Tuning a minibinder against a TATA-box binding protein

The starting design is a 66-residue, four-helix minibinder that sits against the strands and loops of its target, a TATA-box binding protein from Melghiribacillus thermohalophilus (possibly a single domain of it). All structures and outcomes here are computed, and none has been tested by experiment.

Target sequence: MKKRWLFPFISMILLSASWISHANANTEEDLKPLLNLHSFMHEENLPLTSFELMMRKTMKWEGEKTLEGVKQALHLNTPFKTATTNQSKKYYIENVHKKIGLSEQVIVIKEKGNLQPYVEIIYTLSGKKLDKNMMNSIEKHLNLAKSHIFQENTPIYTCLQSKTDAIIKNSLLDKFMHDHKVDLLHKLEEEDFLVISGYTDQWDVHVPISEDSKMNVQFSIRRGLDGMTYVTIGTPILTVEY

Starting binder: DRRFERLVKLFRKAKSPKEAVILLALFMRFARTFNIDSDEVREIRDYVREKFGNDYAIEYVRFFIP

Structure prediction before any mutation:
Amino acid sequence: MKKRWLFPFISMILLSASWISHANANTEEDLKPLLNLHSFMHEENLPLTSFELMMRKTMKWEGEKTLEGVKQALHLNTPFKTATTNQSKKYYIENVHKKIGLSEQVIVIKEKGNLQPYVEIIYTLSGKKLDKNMMNSIEKHLNLAKSHIFQENTPIYTCLQSKTDAIIKNSLLDKFMHDHKVDLLHKLEEEDFLVISGYTDQWDVHVPISEDSKMNVQFSIRRGLDGMTYVTIGTPILTVEY
Amino acid sequence: DRRFERLVKLFRKAKSPKEAVILLALFMRFARTFNIDSDEVREIRDYVREKFGNDYAIEYVRFFIP
Repeated sequence: MKKRWLFPFISMILLSASWISHANANTEEDLKPLLNLHSFMHEENLPLTSFELMMRKTMKWEGEKTLEGVKQALHLNTPFKTATTNQSKKYYIENVHKKIGLSEQVIVIKEKGNLQPYVEIIYTLSGKKLDKNMMNSIEKHLNLAKSHIFQENTPIYTCLQSKTDAIIKNSLLDKFMHDHKVDLLHKLEEEDFLVISGYTDQWDVHVPISEDSKMNVQFSIRRGLDGMTYVTIGTPILTVEY
Repeated sequence: DRRFERLVKLFRKAKSPKEAVILLALFMRFARTFNIDSDEVREIRDYVREKFGNDYAIEYVRFFIP
């Protein structure tokens, strides 16, 4: 009788521990590319000048109700601004958390002429540094967005950029590809501009490029008109100016 | 932008669906940053549909262009 009652109790404890570990593993997996790419840049003496995290999805359009729901879900106080193009109407909020230096943007895109009641929502977090306070703020905002608008399995696009006056050797790309076991899929090389696209199994995020092939890293080196070199790394793709 | 124009030229000469998807991923950055008109993004999507088939273009829309 006592052993019979202990088995359910022990199972409840194990399920609770599994739940806690699962939540922590999801958080670590979401930010793993950000931390790994930041470590590479630090090891190569490439100062971080900016980062961006992005999520996107399709959601049902219910007019102003959808916009108010997004504001409430993200704890945003600023009214939506609008922008109209030939093909779409965009509703957006830009919010800067100045103490930390975190920029937050949400964009809702309604395609003109689309009779289906759907919109695209894009949520972006960006900043210029990755210290402990910034990481805590990123986690807080991502968790809020995932719990109300996105889902736990929503892919996170991660992009980091370094602006430097240092001379960048061709060995930098080879070192990146070696350190991250990147399988090269495509290389575009122009006079002042290099970008590669590849795959690594060090991250789970990816985009399909065929039925049986996928891509999850892009690496760019560009010489700017200002004489500076811009190194940009992203997964699964580049999402910032490179 | 001259980088955008070079990418469009390369995209039109893409030799495979894999190359086209990779080049289309590079367009996503320009579609967001340089305020590229939705007509241009839609034209690229329609070109992918025409050249590589509708089922393949649906996978593009899922990941690259709304």

Helix 2 supplies much of the contact, laying Val21, Ile22, Leu26 and Phe30 on a largely nonpolar target surface that includes Ile209, Met215, Val195 and Tyr242. Its Arg32 forms a salt bridge with target Glu52. Arginines on helices 1 and 3 pair with other target glutamates, while helix 4 rests Tyr56 on target Ser210 and Phe64 on target Val207 and Ile237.

Each mutant carries several binder substitutions and is compared with the current lead, initially this design.

1. Phe34Tyr with Phe63Leu is predicted to strengthen binding. In the loop after helix 2, the added hydroxyl turns a glancing contact with target Glu241 into a hydrogen bond. On helix 4, Phe63 only grazed the target, whereas leucine nestles against its Met54, Arg56, Ile122 and Tyr157. Binder Glu59 also gains a salt bridge to target Arg56. Either substitution could be responsible, and both enter the current lead.

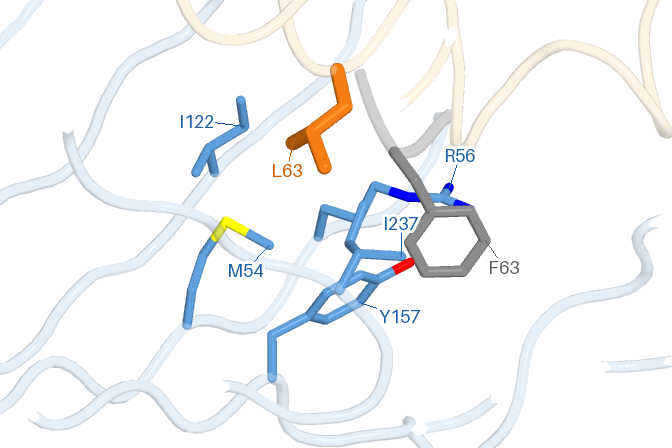
Phe63Leu near target Met54, Arg56, Ile122 and Tyr157, with the old binder overlaid on the new pose (old side chain gray, new orange, target residues blue). Throughout, dashed lines are the polar contacts of just the one model drawn; a bond that most other predictions lack is treated as absent in the text.

2. Ser38His and Leu63Tyr together rank lower. Histidine on helix 3 makes fuller contact with target Gln87 than serine did, but Tyr63 abandons the leucine's site for target Val207 and Pro208, and the binder shifts. The larger, more polar side chain may fit that site poorly. Neither substitution is kept.

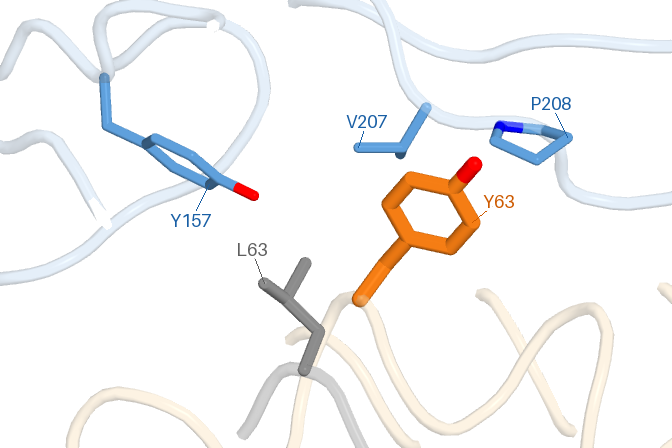
Leu63Tyr beside target Tyr157, Val207 and Pro208, with the old binder overlaid on the new pose.

3. Combining Glu19Asn, Tyr56Met and Ile65Thr is expected to reduce affinity sharply, and the complex can no longer be modelled reliably. In the current lead, Glu19 hydrogen-bonds to target His186, Tyr56 covers target Pro208 through Ser210, and Ile65, near the binder's end, touches target Ile109 and its neighbours. Shortening the first, removing the second's ring and making the third polar may loosen too many places at once. The lead stands.

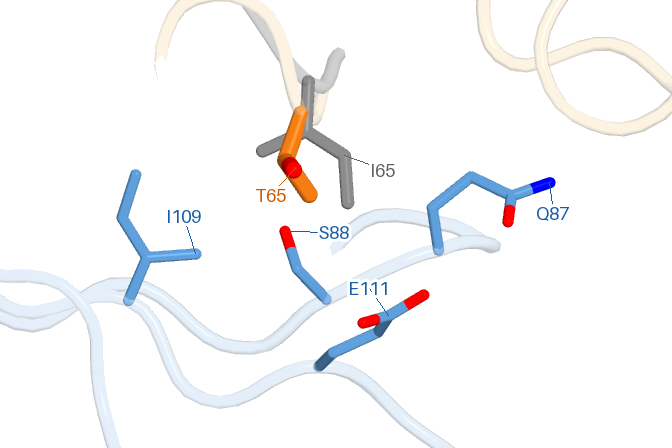
Ile65Thr with target Gln87, Ser88, Ile109 and Glu111.

4. The mutant carrying Leu26Lys, Tyr34His and Arg42Leu ranks far lower, with no trustworthy placement on the target. Leu26 lay against target Val195 and Tyr242, a mostly nonpolar setting where a lysine's charge is probably costly. Histidine may also fail to reproduce Tyr34's hydrogen bond to target Glu241, while Arg42 on helix 3 had little contact to lose. All three are discarded.

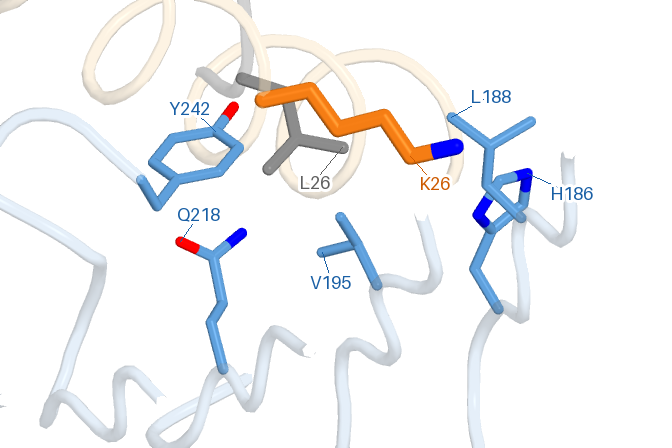
Leu26Lys among target His186, Leu188, Val195 and Tyr242, with the mutant overlaid on the earlier pose.

5. Arg29Tyr, Ser38Glu and Arg42Glu are predicted to boost binding. On helix 2, Tyr29 gives up arginine's hydrogen bonds to the target backbone but lies along the target's Thr239, Val240 and Glu241. Glu38 reaches farther than serine and hydrogen-bonds to target Thr85 and Asn86, while position 42 still only brushes target Gln87. Ring packing and the new polar contacts plausibly help, though the pose also moves. This triple mutant becomes the current lead.

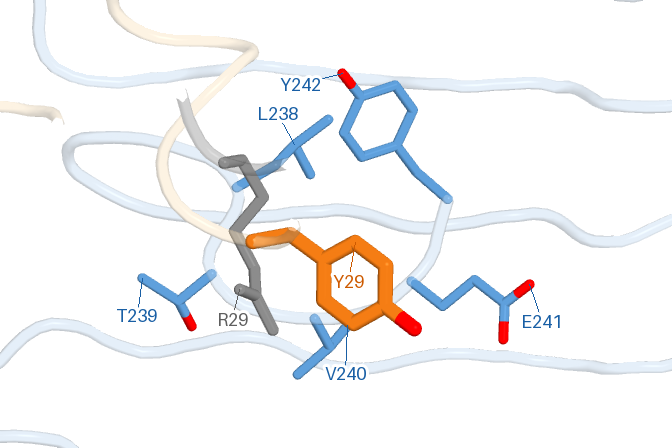
Arg29Tyr alongside the target loop from Leu238 to Tyr242.

6. Tyr60Met plus Leu63Phe, both on helix 4, is expected to enhance affinity. Tyr60 contacted target Pro208, Ile209 and Ser210, and methionine makes only light contact nearby. However, binder Tyr56 now settles onto Pro208 and Ile209, perhaps using the freed space. Leu63 had moved onto target Pro208, whereas phenylalanine leans on target Arg56 and retains a backbone hydrogen bond to it. Both substitutions are kept. Position 63 is back to its original residue, suggesting that its preference depends on the pose and its neighbours.

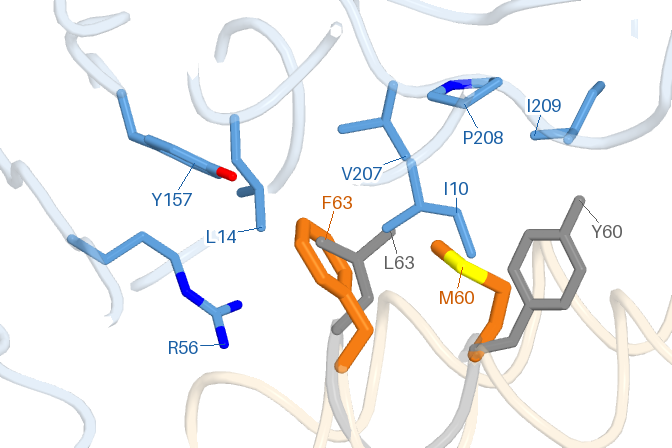
Leu63Phe and Tyr60Met near target Arg56, Tyr157, Val207, Pro208 and Ile209.

7. A steep drop in predicted affinity follows Leu26Ile and Arg32Lys, conservative though they look. Isoleucine touches target Leu188 and Val195 but loses the packing and backbone hydrogen bond that Leu26 made with target Tyr242. Arg32 paired with target Glu52, lay on Met54 and hydrogen-bonded to the Thr239 backbone. Lysine instead rests on target Val240 and Glu241 as the binder shifts. Charge alone apparently cannot replace arginine's broad, branched tip, and the lead is unchanged.

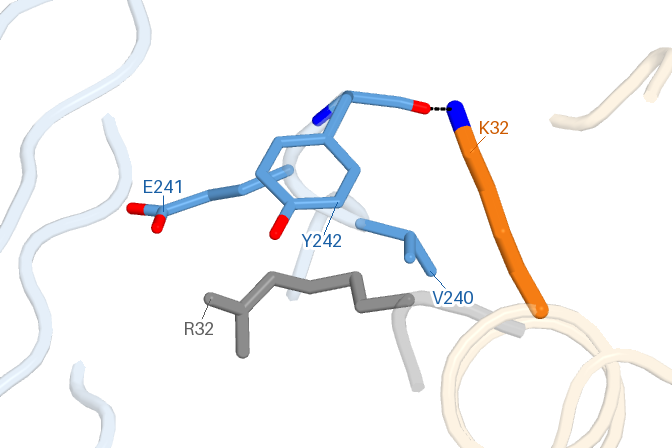
Arg32Lys near target Val240, Glu241 and Tyr242, with the old binder overlaid on the new pose.

8. Leu26Ile, Asn35Arg and Ala57Val are predicted to weaken binding. Ile26 again trades target Tyr242 for Leu188 and Val195. Loop residue 35 leaves target Thr85 and, as arginine, hydrogen-bonds to Tyr242, which may partly compensate. Position 57 on helix 4 stays clear of the target. The pose shifts, binder Arg3 swaps its salt bridge from target Glu241 to Asp192, and the mutant is dropped.

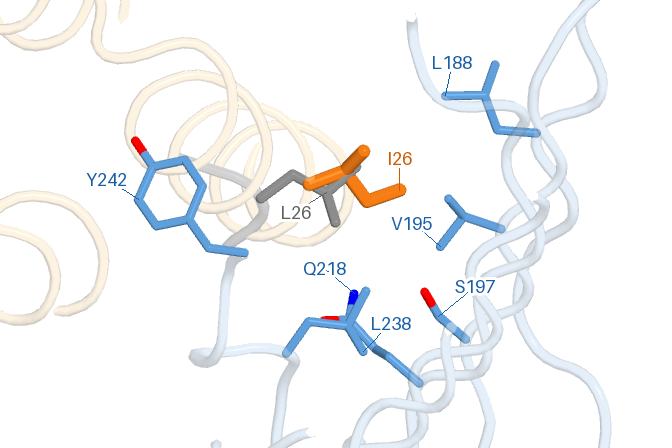
Leu26Ile among target Leu188, Val195, Leu238 and Tyr242.

9. With Leu26Ala and Tyr56Asp, the design ranks much lower and finds no dependable binding mode. Alanine is probably too small to cover target Tyr242 as leucine did. Aspartate puts a short, charged side chain where a ring lay across target Pro208, Ile209 and Ser210. Both remove packing surface, and neither goes forward.

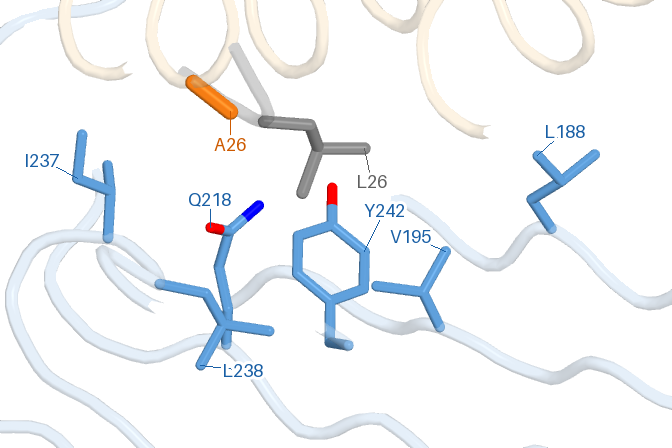
Leu26Ala with target Leu188, Val195, Ile237 and Tyr242.

10. Leu23Val, Arg32His and Tyr34Glu are expected to diminish binding greatly. The shorter valine on helix 2 nearly loses touch with target His186, and binder Glu19's hydrogen bond to that residue disappears. His32, shorter than arginine and usually neutral, only skims target Glu52 and Thr239, forfeiting the salt bridge. Tyr34 was merely grazing target Lys90, and glutamate finds no lasting partner. The current lead stays.

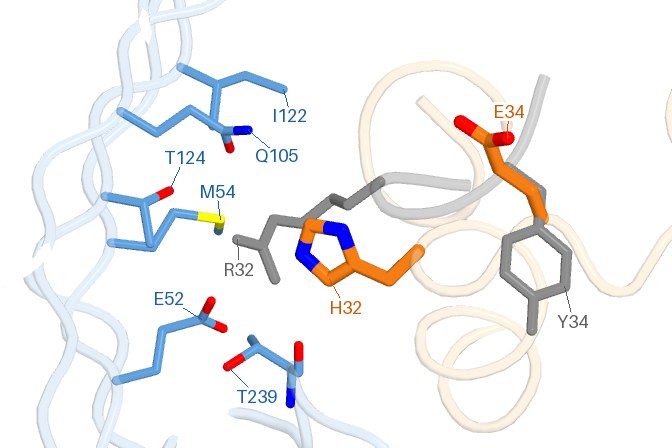
Arg32His and Tyr34Glu, shown with target Glu52, Met54, Ile122 and Thr239.

11. Pairing Leu26Ile with Met28Gly brings a large predicted loss of affinity. Once more Ile26 contacts target Val195 instead of Tyr242, perhaps because branching close to the backbone changes its reach. Glycine erases Met28's contact with target Ile237 and may also destabilize helix 2. The pair is rejected.

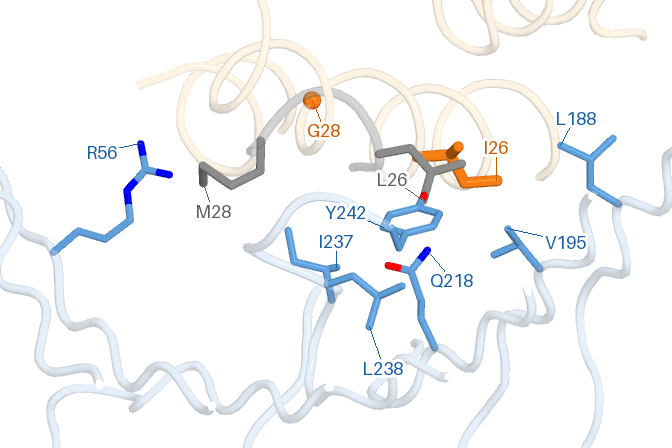
Leu26Ile and Met28Gly near target Val195, Ile237, Leu238 and Tyr242.

12. Tyr29Ser and Pro66Gln rank well below the current lead and are not adopted. Serine still touches the target loop, at Thr239, Val240 and Tyr242, but offers much less surface than the ring that lay on Val240 and Glu241. At the binder's tip, glutamine turns proline's packing against target Ile109 into faint contacts. Binder Arg32 also leaves target Met54, so the damage may spread beyond the substituted sites.

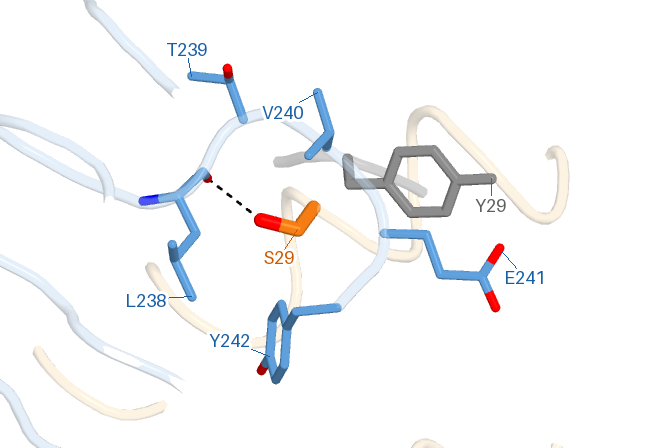
Tyr29Ser beside the target loop from Leu238 to Tyr242.

13. Binding is predicted to weaken substantially with Asn35Lys, Glu38Thr and Pro66Ile. Lysine loses the asparagine's contact with target Thr85, and Ile66 only brushes target Ile109. Thr38 touches target Asn86 instead of Gln87 and removes a negative charge from beside target Glu111, which gains a salt bridge with binder Arg45. Those changes seem partly helpful, so the contacts don't explain the size of the drop. The lead is retained.

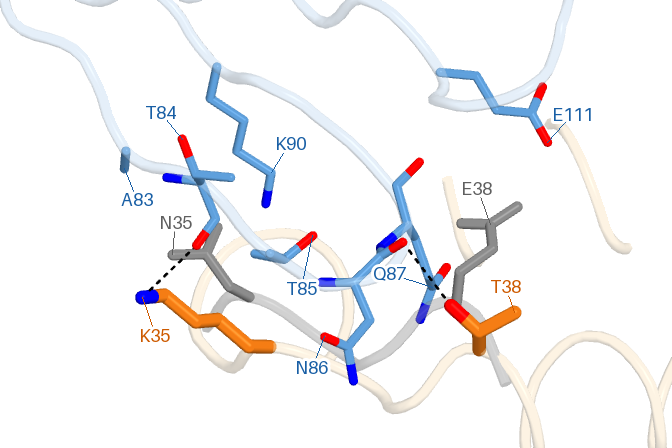
Glu38Thr and Asn35Lys near target Thr85, Asn86, Gln87 and Glu111.

14. Ala31Asn, Tyr34Gln and Phe63Asp are expected to reduce affinity severely, leaving the binder's position uncertain. Ala31 on helix 2 sat close enough for its backbone to hydrogen-bond to target Lys90, so asparagine may crowd it. Tyr34 had little contact to surrender. Aspartate could in principle pair with target Arg56, but it removes the ring that lay against that residue. None is carried forward.

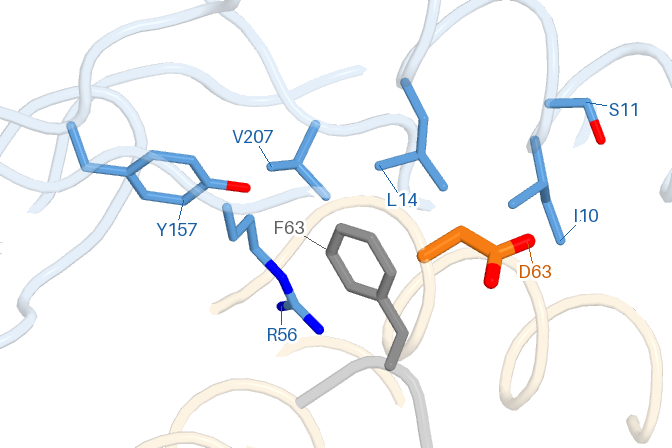
Phe63Asp near target Arg56, Tyr157 and Val207, with the mutant overlaid on the earlier pose.

15. Glu38Gln with Met60Gln ranks far lower. Gln38 exchanges contact with target Gln87 for packing on Thr85 and a hydrogen bond to Lys90, and sheds the charge near Glu111. Gln60 makes firmer contact with target Pro208 than methionine did. These local changes don't account for the loss. The accompanying shift in pose might, since binder Arg3 leaves target Arg222 and Glu241, and binder Arg6 leaves target Phe193. The current lead holds.

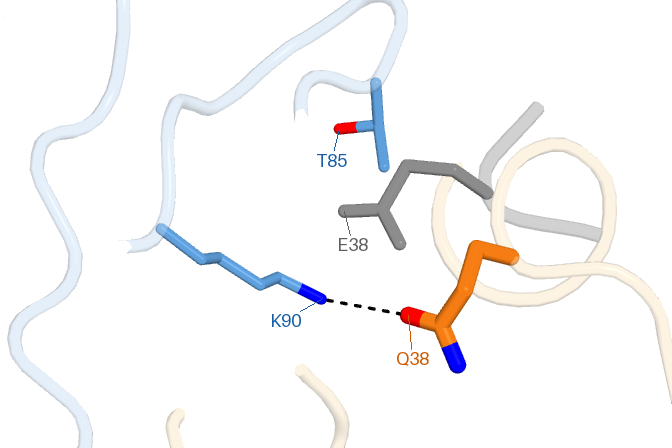
Glu38Gln with target Thr85 and Lys90, with the old binder overlaid on the new pose.

The best design overall is mutant 6, which ranks far above the start and has a confidently predicted interface. It carries Arg29Tyr, Phe34Tyr, Ser38Glu, Arg42Glu and Tyr60Met.

Final binder: DRRFERLVKLFRKAKSPKEAVILLALFMYFARTYNIDEDEVEEIRDYVREKFGNDYAIEMVRFFIP

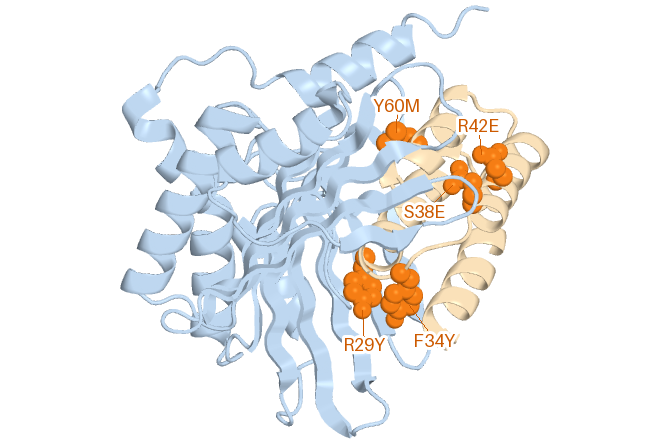
The final complex, with the target pale blue, the binder pale orange and side chains that differ from the start shown as orange spheres.

No substitution was tested alone, so the lessons are inferences. The predictions favor a nonpolar face on helix 2, with Ile22 on target Ile209 and Met215, Leu26 and Phe30 on target Tyr242, Met28 on target Ile237, and a tyrosine at 29 along target Val240 and Glu241. They also favor arginine at 32, reaching both target Glu52 and the Thr239 backbone. Helix 4 does best with Tyr56 across target Pro208 through Ser210, a flexible methionine at 60, and phenylalanine or leucine at 63 beside target Arg56, depending on context.

Around that core, the favored binder Arg3 and Arg6 pair with the target's acidic Glu241, Glu190 and Asp192, binder Glu19 hydrogen-bonds to target His186, and Pro66 rests on target Ile109. Glutamate is favored at 38, though the reason is unclear. The predictions argue against shrinking the packing residues, putting charges at 26, 56 or 63, and assuming that similar residues are interchangeable: every mutant that replaces Leu26 or Arg32, even with isoleucine or lysine respectively, ranks lower.